# Side-chain replacements in a minibinder against an Arthrobacter HPt domain-containing protein

The starting design was a 70-residue helical minibinder, modelled against an HPt domain-containing protein from Arthrobacter. It rested its first two helices on the target's helices, with further contact from the end of helix 4.

Target sequence: MAISGSAHPGDPSGDPPGEVASSGPRYGRGLSLGAQELPLLDVSVLEDLEEQLGQPDIAWNFASDYVSMWGLRQSRIVASIGREDRMAALDAVISLKVSSAMVGGLRLAHLAERLEATVRNGDLGEGADLLAGIAVHGRATVKELRLGYMRTHG

Starting binder sequence: LSPKLMKWVDKLEEYGKSDQGKDVAQTFLGHVAAYGNLSEDVMSKIENIHSLTPDEVKALSEEAIEEFLN

Structure prediction before any mutation:
Amino acid sequence: MAISGSAHPGDPSGDPPGEVASSGPRYGRGLSLGAQELPLLDVSVLEDLEEQLGQPDIAWNFASDYVSMWGLRQSRIVASIGREDRMAALDAVISLKVSSAMVGGLRLAHLAERLEATVRNGDLGEGADLLAGIAVHGRATVKELRLGYMRTHG
Amino acid sequence: LSPKLMKWVDKLEEYGKSDQGKDVAQTFLGHVAAYGNLSEDVMSKIENIHSLTPDEVKALSEEAIEEFLN
Repeated sequence: MAISGSAHPGDPSGDPPGEVASSGPRYGRGLSLGAQELPLLDVSVLEDLEEQLGQPDIAWNFASDYVSMWGLRQSRIVASIGREDRMAALDAVISLKVSSAMVGGLRLAHLAERLEATVRNGDLGEGADLLAGIAVHGRATVKELRLGYMRTHG
Repeated sequence: LSPKLMKWVDKLEEYGKSDQGKDVAQTFLGHVAAYGNLSEDVMSKIENIHSLTPDEVKALSEEAIEEFLN
């Protein structure tokens, strides 16, 4: 469960209930996967768009573009944070937040929103955990779009 | 526009606050344009979306969708 490399991995400690941190891990900082309740993909976002526009190819092609852009968006976030370019990092993270919200990628949009706040505040410790979560959940979101939505609607 | 579409369009003002959000909006509107006969004025605004304010991005999105549906 608390495995490094997965969503909310590498958390240096699980959050044992009732344990008072005297001088340990940050209180309330965890991206514990047990606290993350959002789905990877709310397919109703794209399905509503299909219904309301009356041309399903518009939503489908937009999802296809999202899948194609995922790698570049992630790379821009990682690179800009690594070089401490706050403005570039904000731009890259906002792009992920917005595009994820538009395709119904609720979990990734939430993670991107949290990373955006972290970048604005300059809290690089939280940023590393969020980047790891974004990598894992972003790959999962792209897979769900390709195999769960695009295959059945294309 | 239907209430569901207006809620979706209302988010585009937020998207228009950044160049990256405008890129996402432009990508979506490009797909609308590919399946519709949008006016030259709307097409020009889509192509030049980065020169628009957030309010103008929202207004453009609403206009483009209305032209597409009509």

Binder helix 1 ran from target D48 and Q52 toward V98 and M102. Helix 2 stretched from target D91 to D57, setting binder F28 in a hydrophobic patch formed by target L49, L53, I58, F62 and M102. Nothing was measured at the bench: all structures and effects on binding were computed by a model.

Each variant was made from and compared with the current lead, initially the starting design.

## L69E

The L69E change seemed to hurt predicted binding severely. Binder L69, at the end of helix 4, had rested against target L53, whereas glutamate only grazed target Q52. Trading a hydrophobic contact for a charge beside a nonpolar patch probably explained the drop. The current lead kept L69.

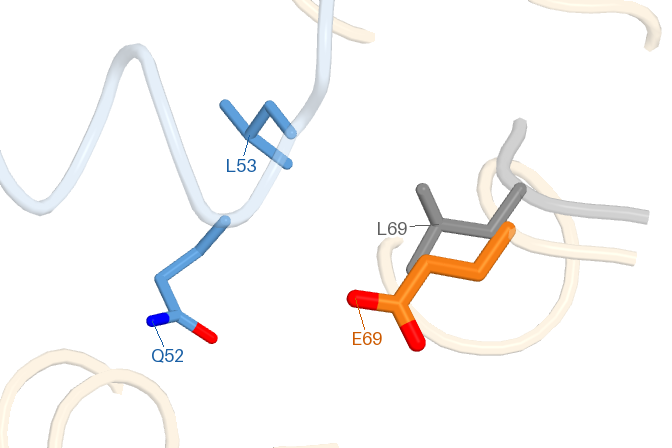
L69E beside target Q52 and L53, with the old side chain in gray, the new one in orange and target residues in blue. Here and below, any dashes link polar atoms that lie close in one sampled model; the text goes by what most predictions agree on, which may be fewer bonds.

## S2D

Our model estimated that S2D did not appreciably change binding. Binder S2, in the opening loop, had hydrogen-bonded to target Q52. Aspartate stayed against that residue without the bond, which suggested that the bond contributed little. Serine was retained.

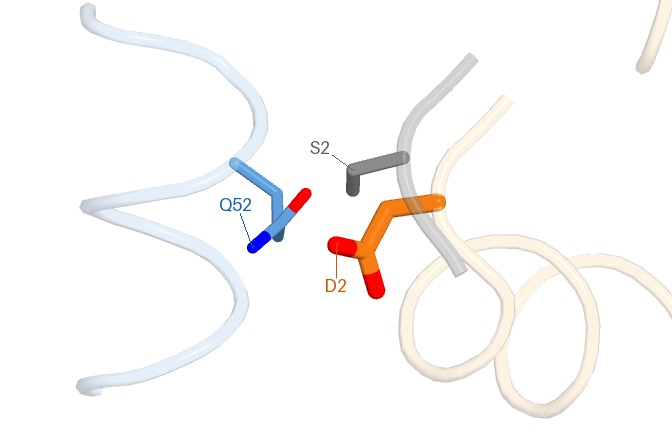
S2D beside target Q52.

## H31N

Here H31N kept predicted binding about steady. On binder helix 2, histidine had lain against target I58, N61 and F62 and hydrogen-bonded to D65. The smaller asparagine scarcely reached them, but new hydrogen bonds from binder D19 and Q20 to the target's D91 and R76 region may have compensated. H31 stayed.

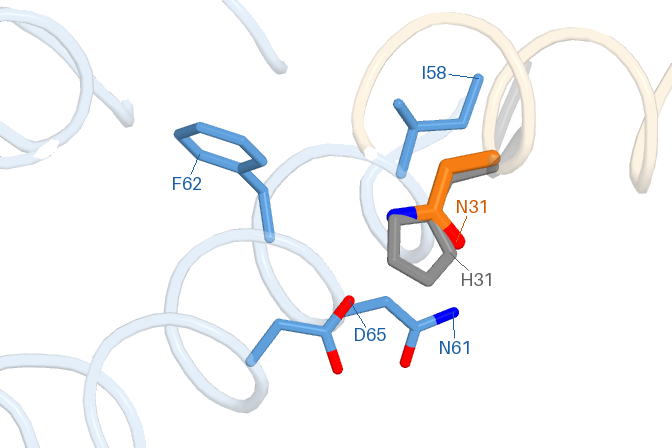
H31N with target I58, N61, F62 and D65.

## Y35R

If the binder underwent Y35R, its complex with the target was expected to form less readily. The helix 2 tyrosine had contacted target Q55, D57 and I58 and hydrogen-bonded to D57 and N61. Arginine formed a salt bridge with D57 but lost Q55 and N61, apparently a poor exchange. The current lead kept Y35.

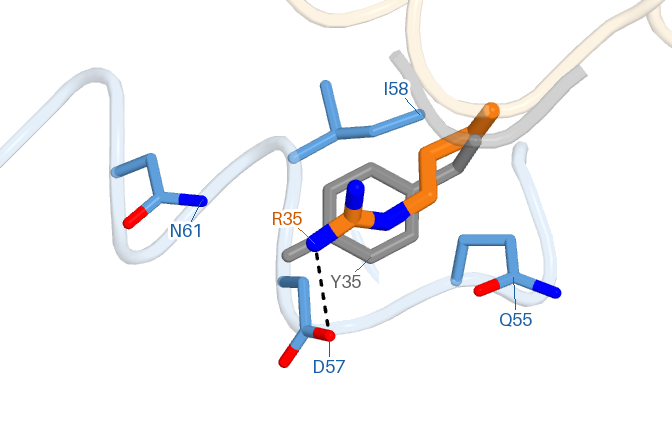
Y35R with target Q55, D57, I58 and N61.

## Q20M

The Q20M change seemed to do little to predicted binding. Early in helix 2, binder Q20 had touched target D91 and S95. Methionine met target R76, D91 and A92, and its backbone hydrogen-bonded to D91. Binder V24 and T27 lost contacts farther along the helix, perhaps cancelling any benefit, and the replacement was set aside.

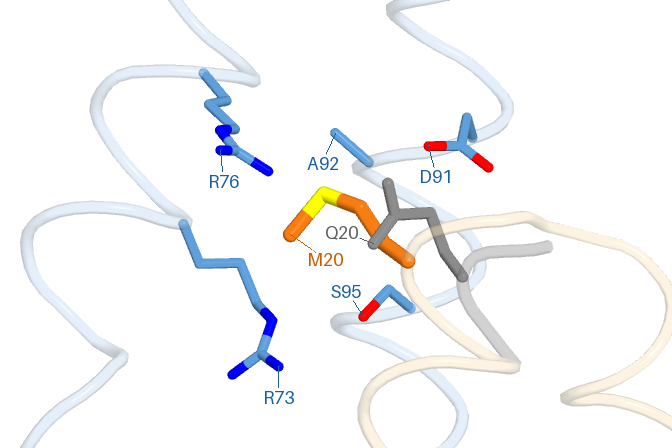
Q20M among target R73, R76, D91, A92 and S95.

## K11L

Our model estimated that K11L boosted binding. The lysine on binder helix 1 had no stable partner, while leucine settled against target V98, A101 and M102. Covering these nonpolar side chains with another hydrophobic group was the likely benefit. Binder Y15 and S18 also gained hydrogen bonds, to target S99 and D91 respectively. This variant became the current lead.

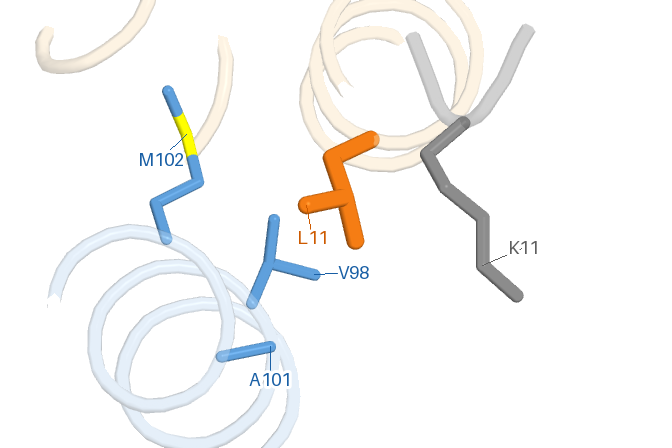
K11L with target V98, A101 and M102.

## W8V

Here W8V raised predicted binding. In the current lead, binder W8 on helix 1 had contacted target V45, L49 and M102. Valine reached only M102, and binder L12 lost its own contact with that residue. The contacts did not explain the gain, although the bulky ring may have fitted awkwardly. The current lead now carried K11L+W8V.

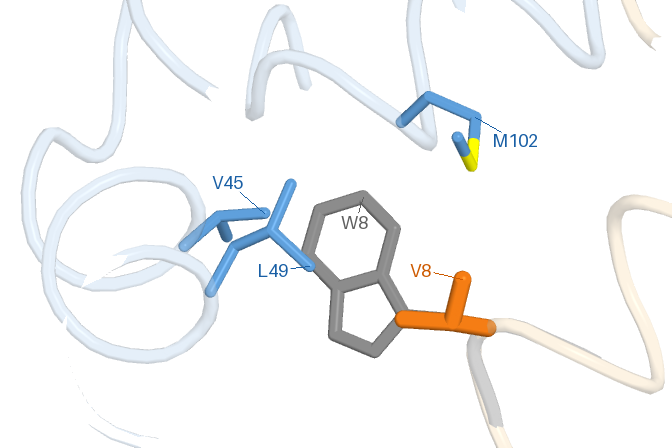
W8V with target V45, L49 and M102.

## Y15A

With Y15A, the complex was predicted to form more readily. Binder Y15, on helix 1, had touched target V98, S99 and M102 and hydrogen-bonded to S99. Alanine kept only V98, while binder L12 regained target M102 and binder E14 reached target K97.

Removing the ring may have let helix 1 seat more comfortably, a reminder that a side chain rich in contacts can still be a poor fit. The current lead became K11L+W8V+Y15A.

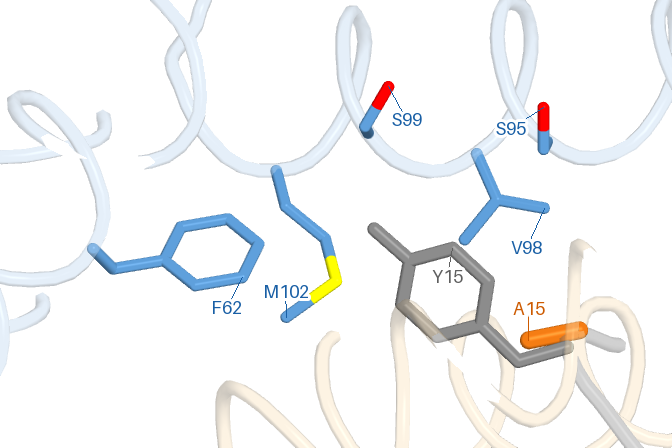
Y15A among target F62, S95, V98, S99 and M102.

## Y35K

The Y35K change seemed to make little difference to modelled binding. Lysine replaced the tyrosine's hydrogen bonds with a salt bridge to target D57, while staying against Q55 and I58. Unlike arginine, it preserved the Q55 contact, which might explain the milder result, though the two were tried in different leads. Tyrosine remained.

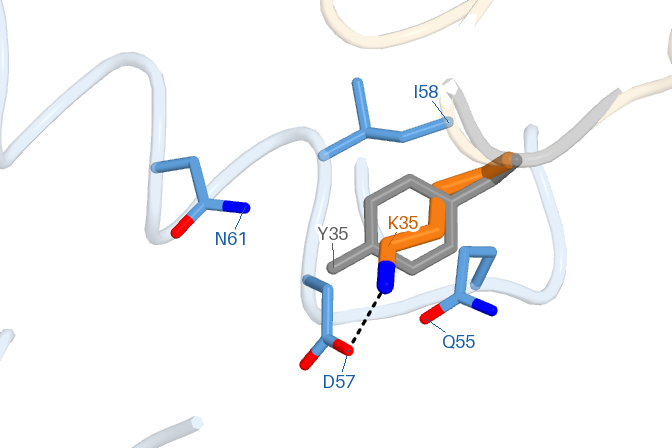
Y35K with target Q55, D57, I58 and N61.

## V32I

Our model estimated that V32I left binding about the same. On binder helix 2, valine had touched target I58, and the larger isoleucine also reached L53. However, binder F28 lost target I58 and binder Y35 lost its hydrogen bond to target N61, possibly offsetting the added hydrophobic contact. V32 was kept.

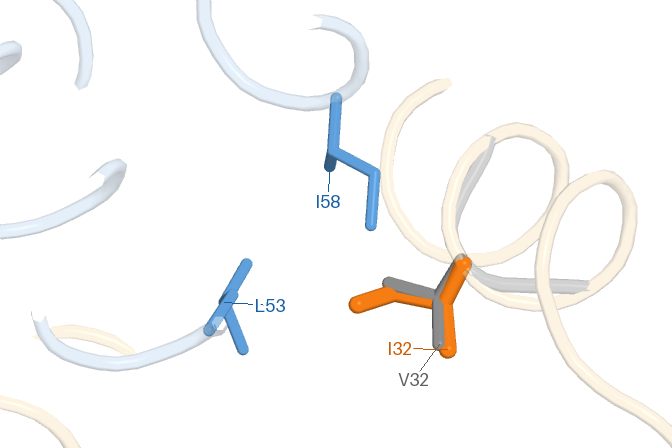
V32I beside target L53 and I58.

## V8N

Here V8N held predicted binding roughly level. In the current lead, binder V8 only brushed target L49 and M102, and asparagine did likewise. Tolerance of both a nonpolar and a polar residue suggested that the earlier gain came from removing tryptophan more than from adding valine. V8 stayed.

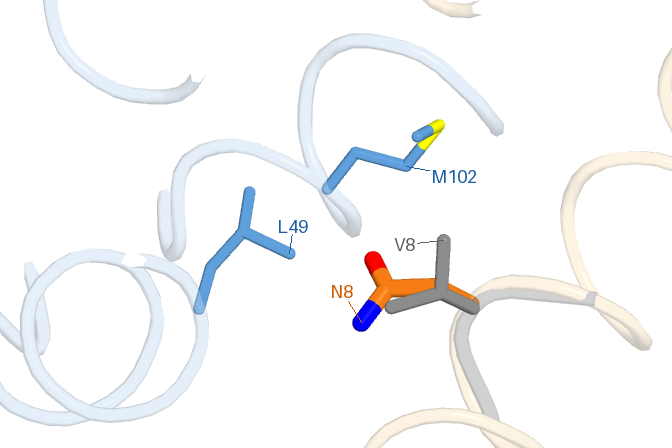
V8N near target L49 and M102.

## L11V

If the binder underwent L11V, its complex was expected to form about as readily. Valine preserved the leucine's contacts with target A101 and M102 and added V98. A smaller hydrophobic side chain thus appeared sufficient for this patch, but the current lead retained leucine.

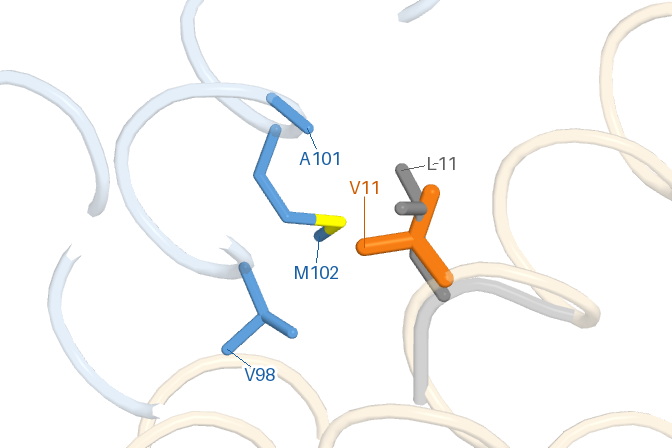
L11V with target V98, A101 and M102.

## H31Y

The H31Y change seemed neither to help nor to hurt predicted binding. Like histidine, tyrosine lay against target I58, N61 and F62 and hydrogen-bonded to D65, although binder Y35 lost its bond to target D57. One polar aromatic side chain apparently stood in for another. The replacement was not carried forward.

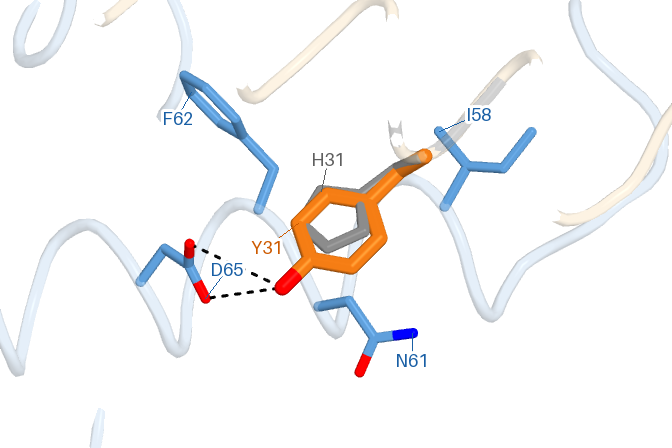
H31Y with target I58, N61, F62 and D65.

## D19N

Our model estimated that D19N had little effect on binding. Binder D19, at the start of helix 2, had hydrogen-bonded through its backbone to target D91, bringing like charges close together. Asparagine removed the binder's charge there and preserved the bond, so the repulsion had probably been minor. D19 remained.

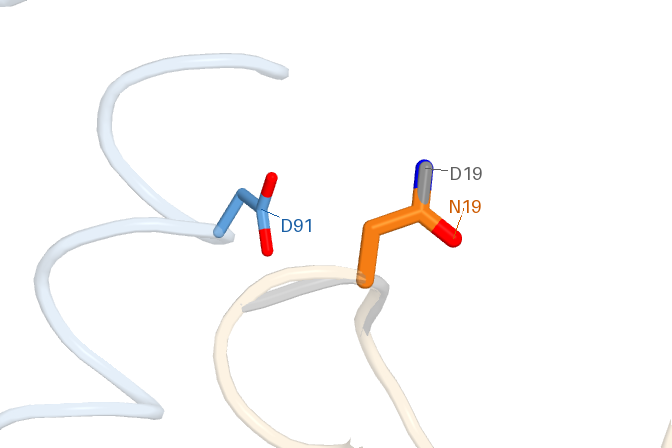
D19N beside target D91.

## L11W

Here L11W kept computed binding essentially steady. Tryptophan covered target K97 and V98 as well as A101 and M102, which leucine had already reached. Together with the valine result, this implied that hydrophobic character mattered more than size at binder position 11. Leucine again stayed.

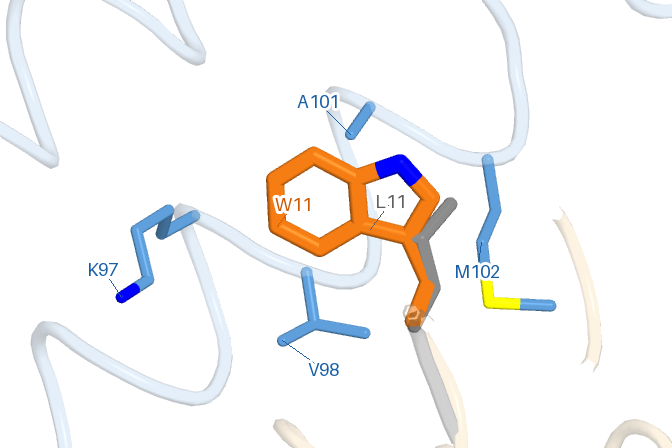
L11W with target K97, V98, A101 and M102.

## D19G

With D19G, the complex was predicted to form about as readily as before. Glycine maintained the backbone hydrogen bond to target D91, although binder S18 lost its bond to that residue's backbone. The result fitted the idea that binder position 19 worked mainly through its main chain. The current lead was unchanged.

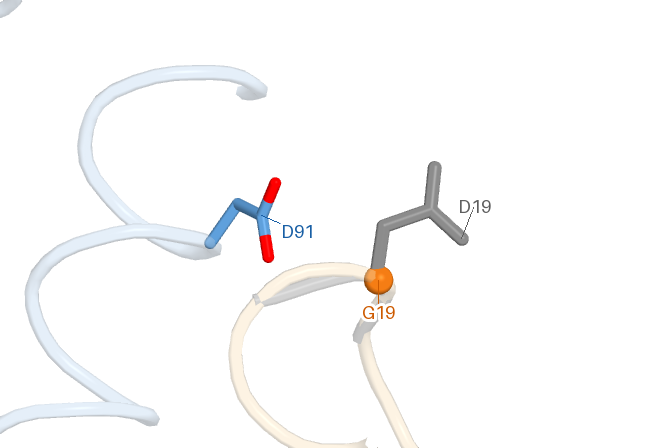
D19G beside target D91.

## E14D

The E14D change seemed to leave predicted binding much as it was. On helix 1, binder E14 had contacted target K97 and V98, forming a salt bridge with K97 while lying near the negatively charged target E116. The shorter aspartate only skimmed target I94 and V98. Losing both an attraction and a repulsion may have evened out, and E14 was retained.

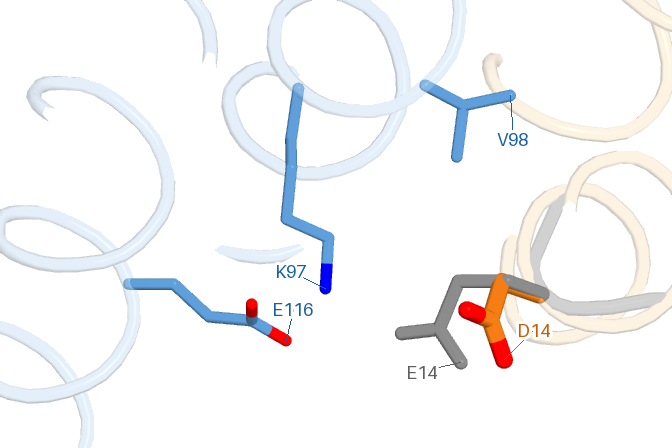
E14D with target K97, V98 and E116.

## The final design: W8V+K11L+Y15A

The best design overall carried W8V+K11L+Y15A, all on helix 1. Its predicted binding was far better than that of the starting design, and its interface was modelled with confidence.

Final binder sequence: LSPKLMKVVDLLEEAGKSDQGKDVAQTFLGHVAAYGNLSEDVMSKIENIHSLTPDEVKALSEEAIEEFLN

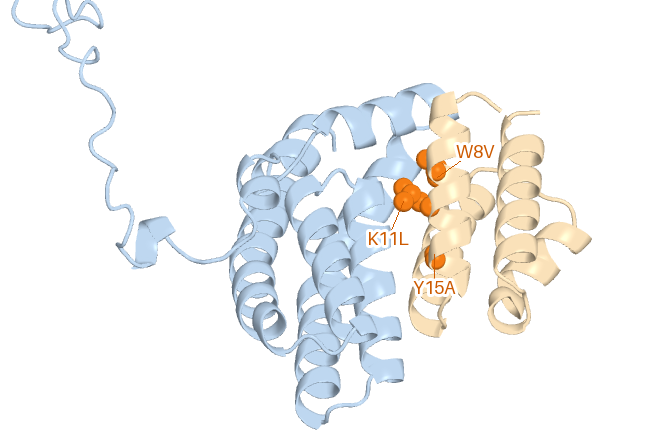
The whole final complex, with the target in pale blue, the binder in pale orange and the side chains of W8V+K11L+Y15A as orange spheres.

## What this target wants from a binder

The predictions favored hydrophobic cover for two neighboring parts of the target. Around target L49, L53, I58 and F62, that cover came from binder L5, F28, V32, F68 and L69. Of these, only positions 32 and 69 were varied, so the roles of the others rested on structure alone. At target V98, A101 and M102, the predictions favored a hydrophobic residue at binder position 11, where leucine, valine and tryptophan performed similarly. They also favored small neighbors: valine or asparagine at position 8 and alanine at position 15.

Polar contacts around these patches were more forgiving. Binder position 31 accepted histidine, asparagine or tyrosine near target D65, and position 35 accepted tyrosine or lysine near target D57. Binder S18, D19 and Q20 hydrogen-bonded to target D91, yet the replacements tried at positions 19 and 20 mattered little, as did those at 2 and 14.

The choices to avoid, according to the predictions, were lysine at binder position 11, arginine at 35, the bulky tryptophan at 8 and tyrosine at 15, and above all glutamate in place of the leucine at 69.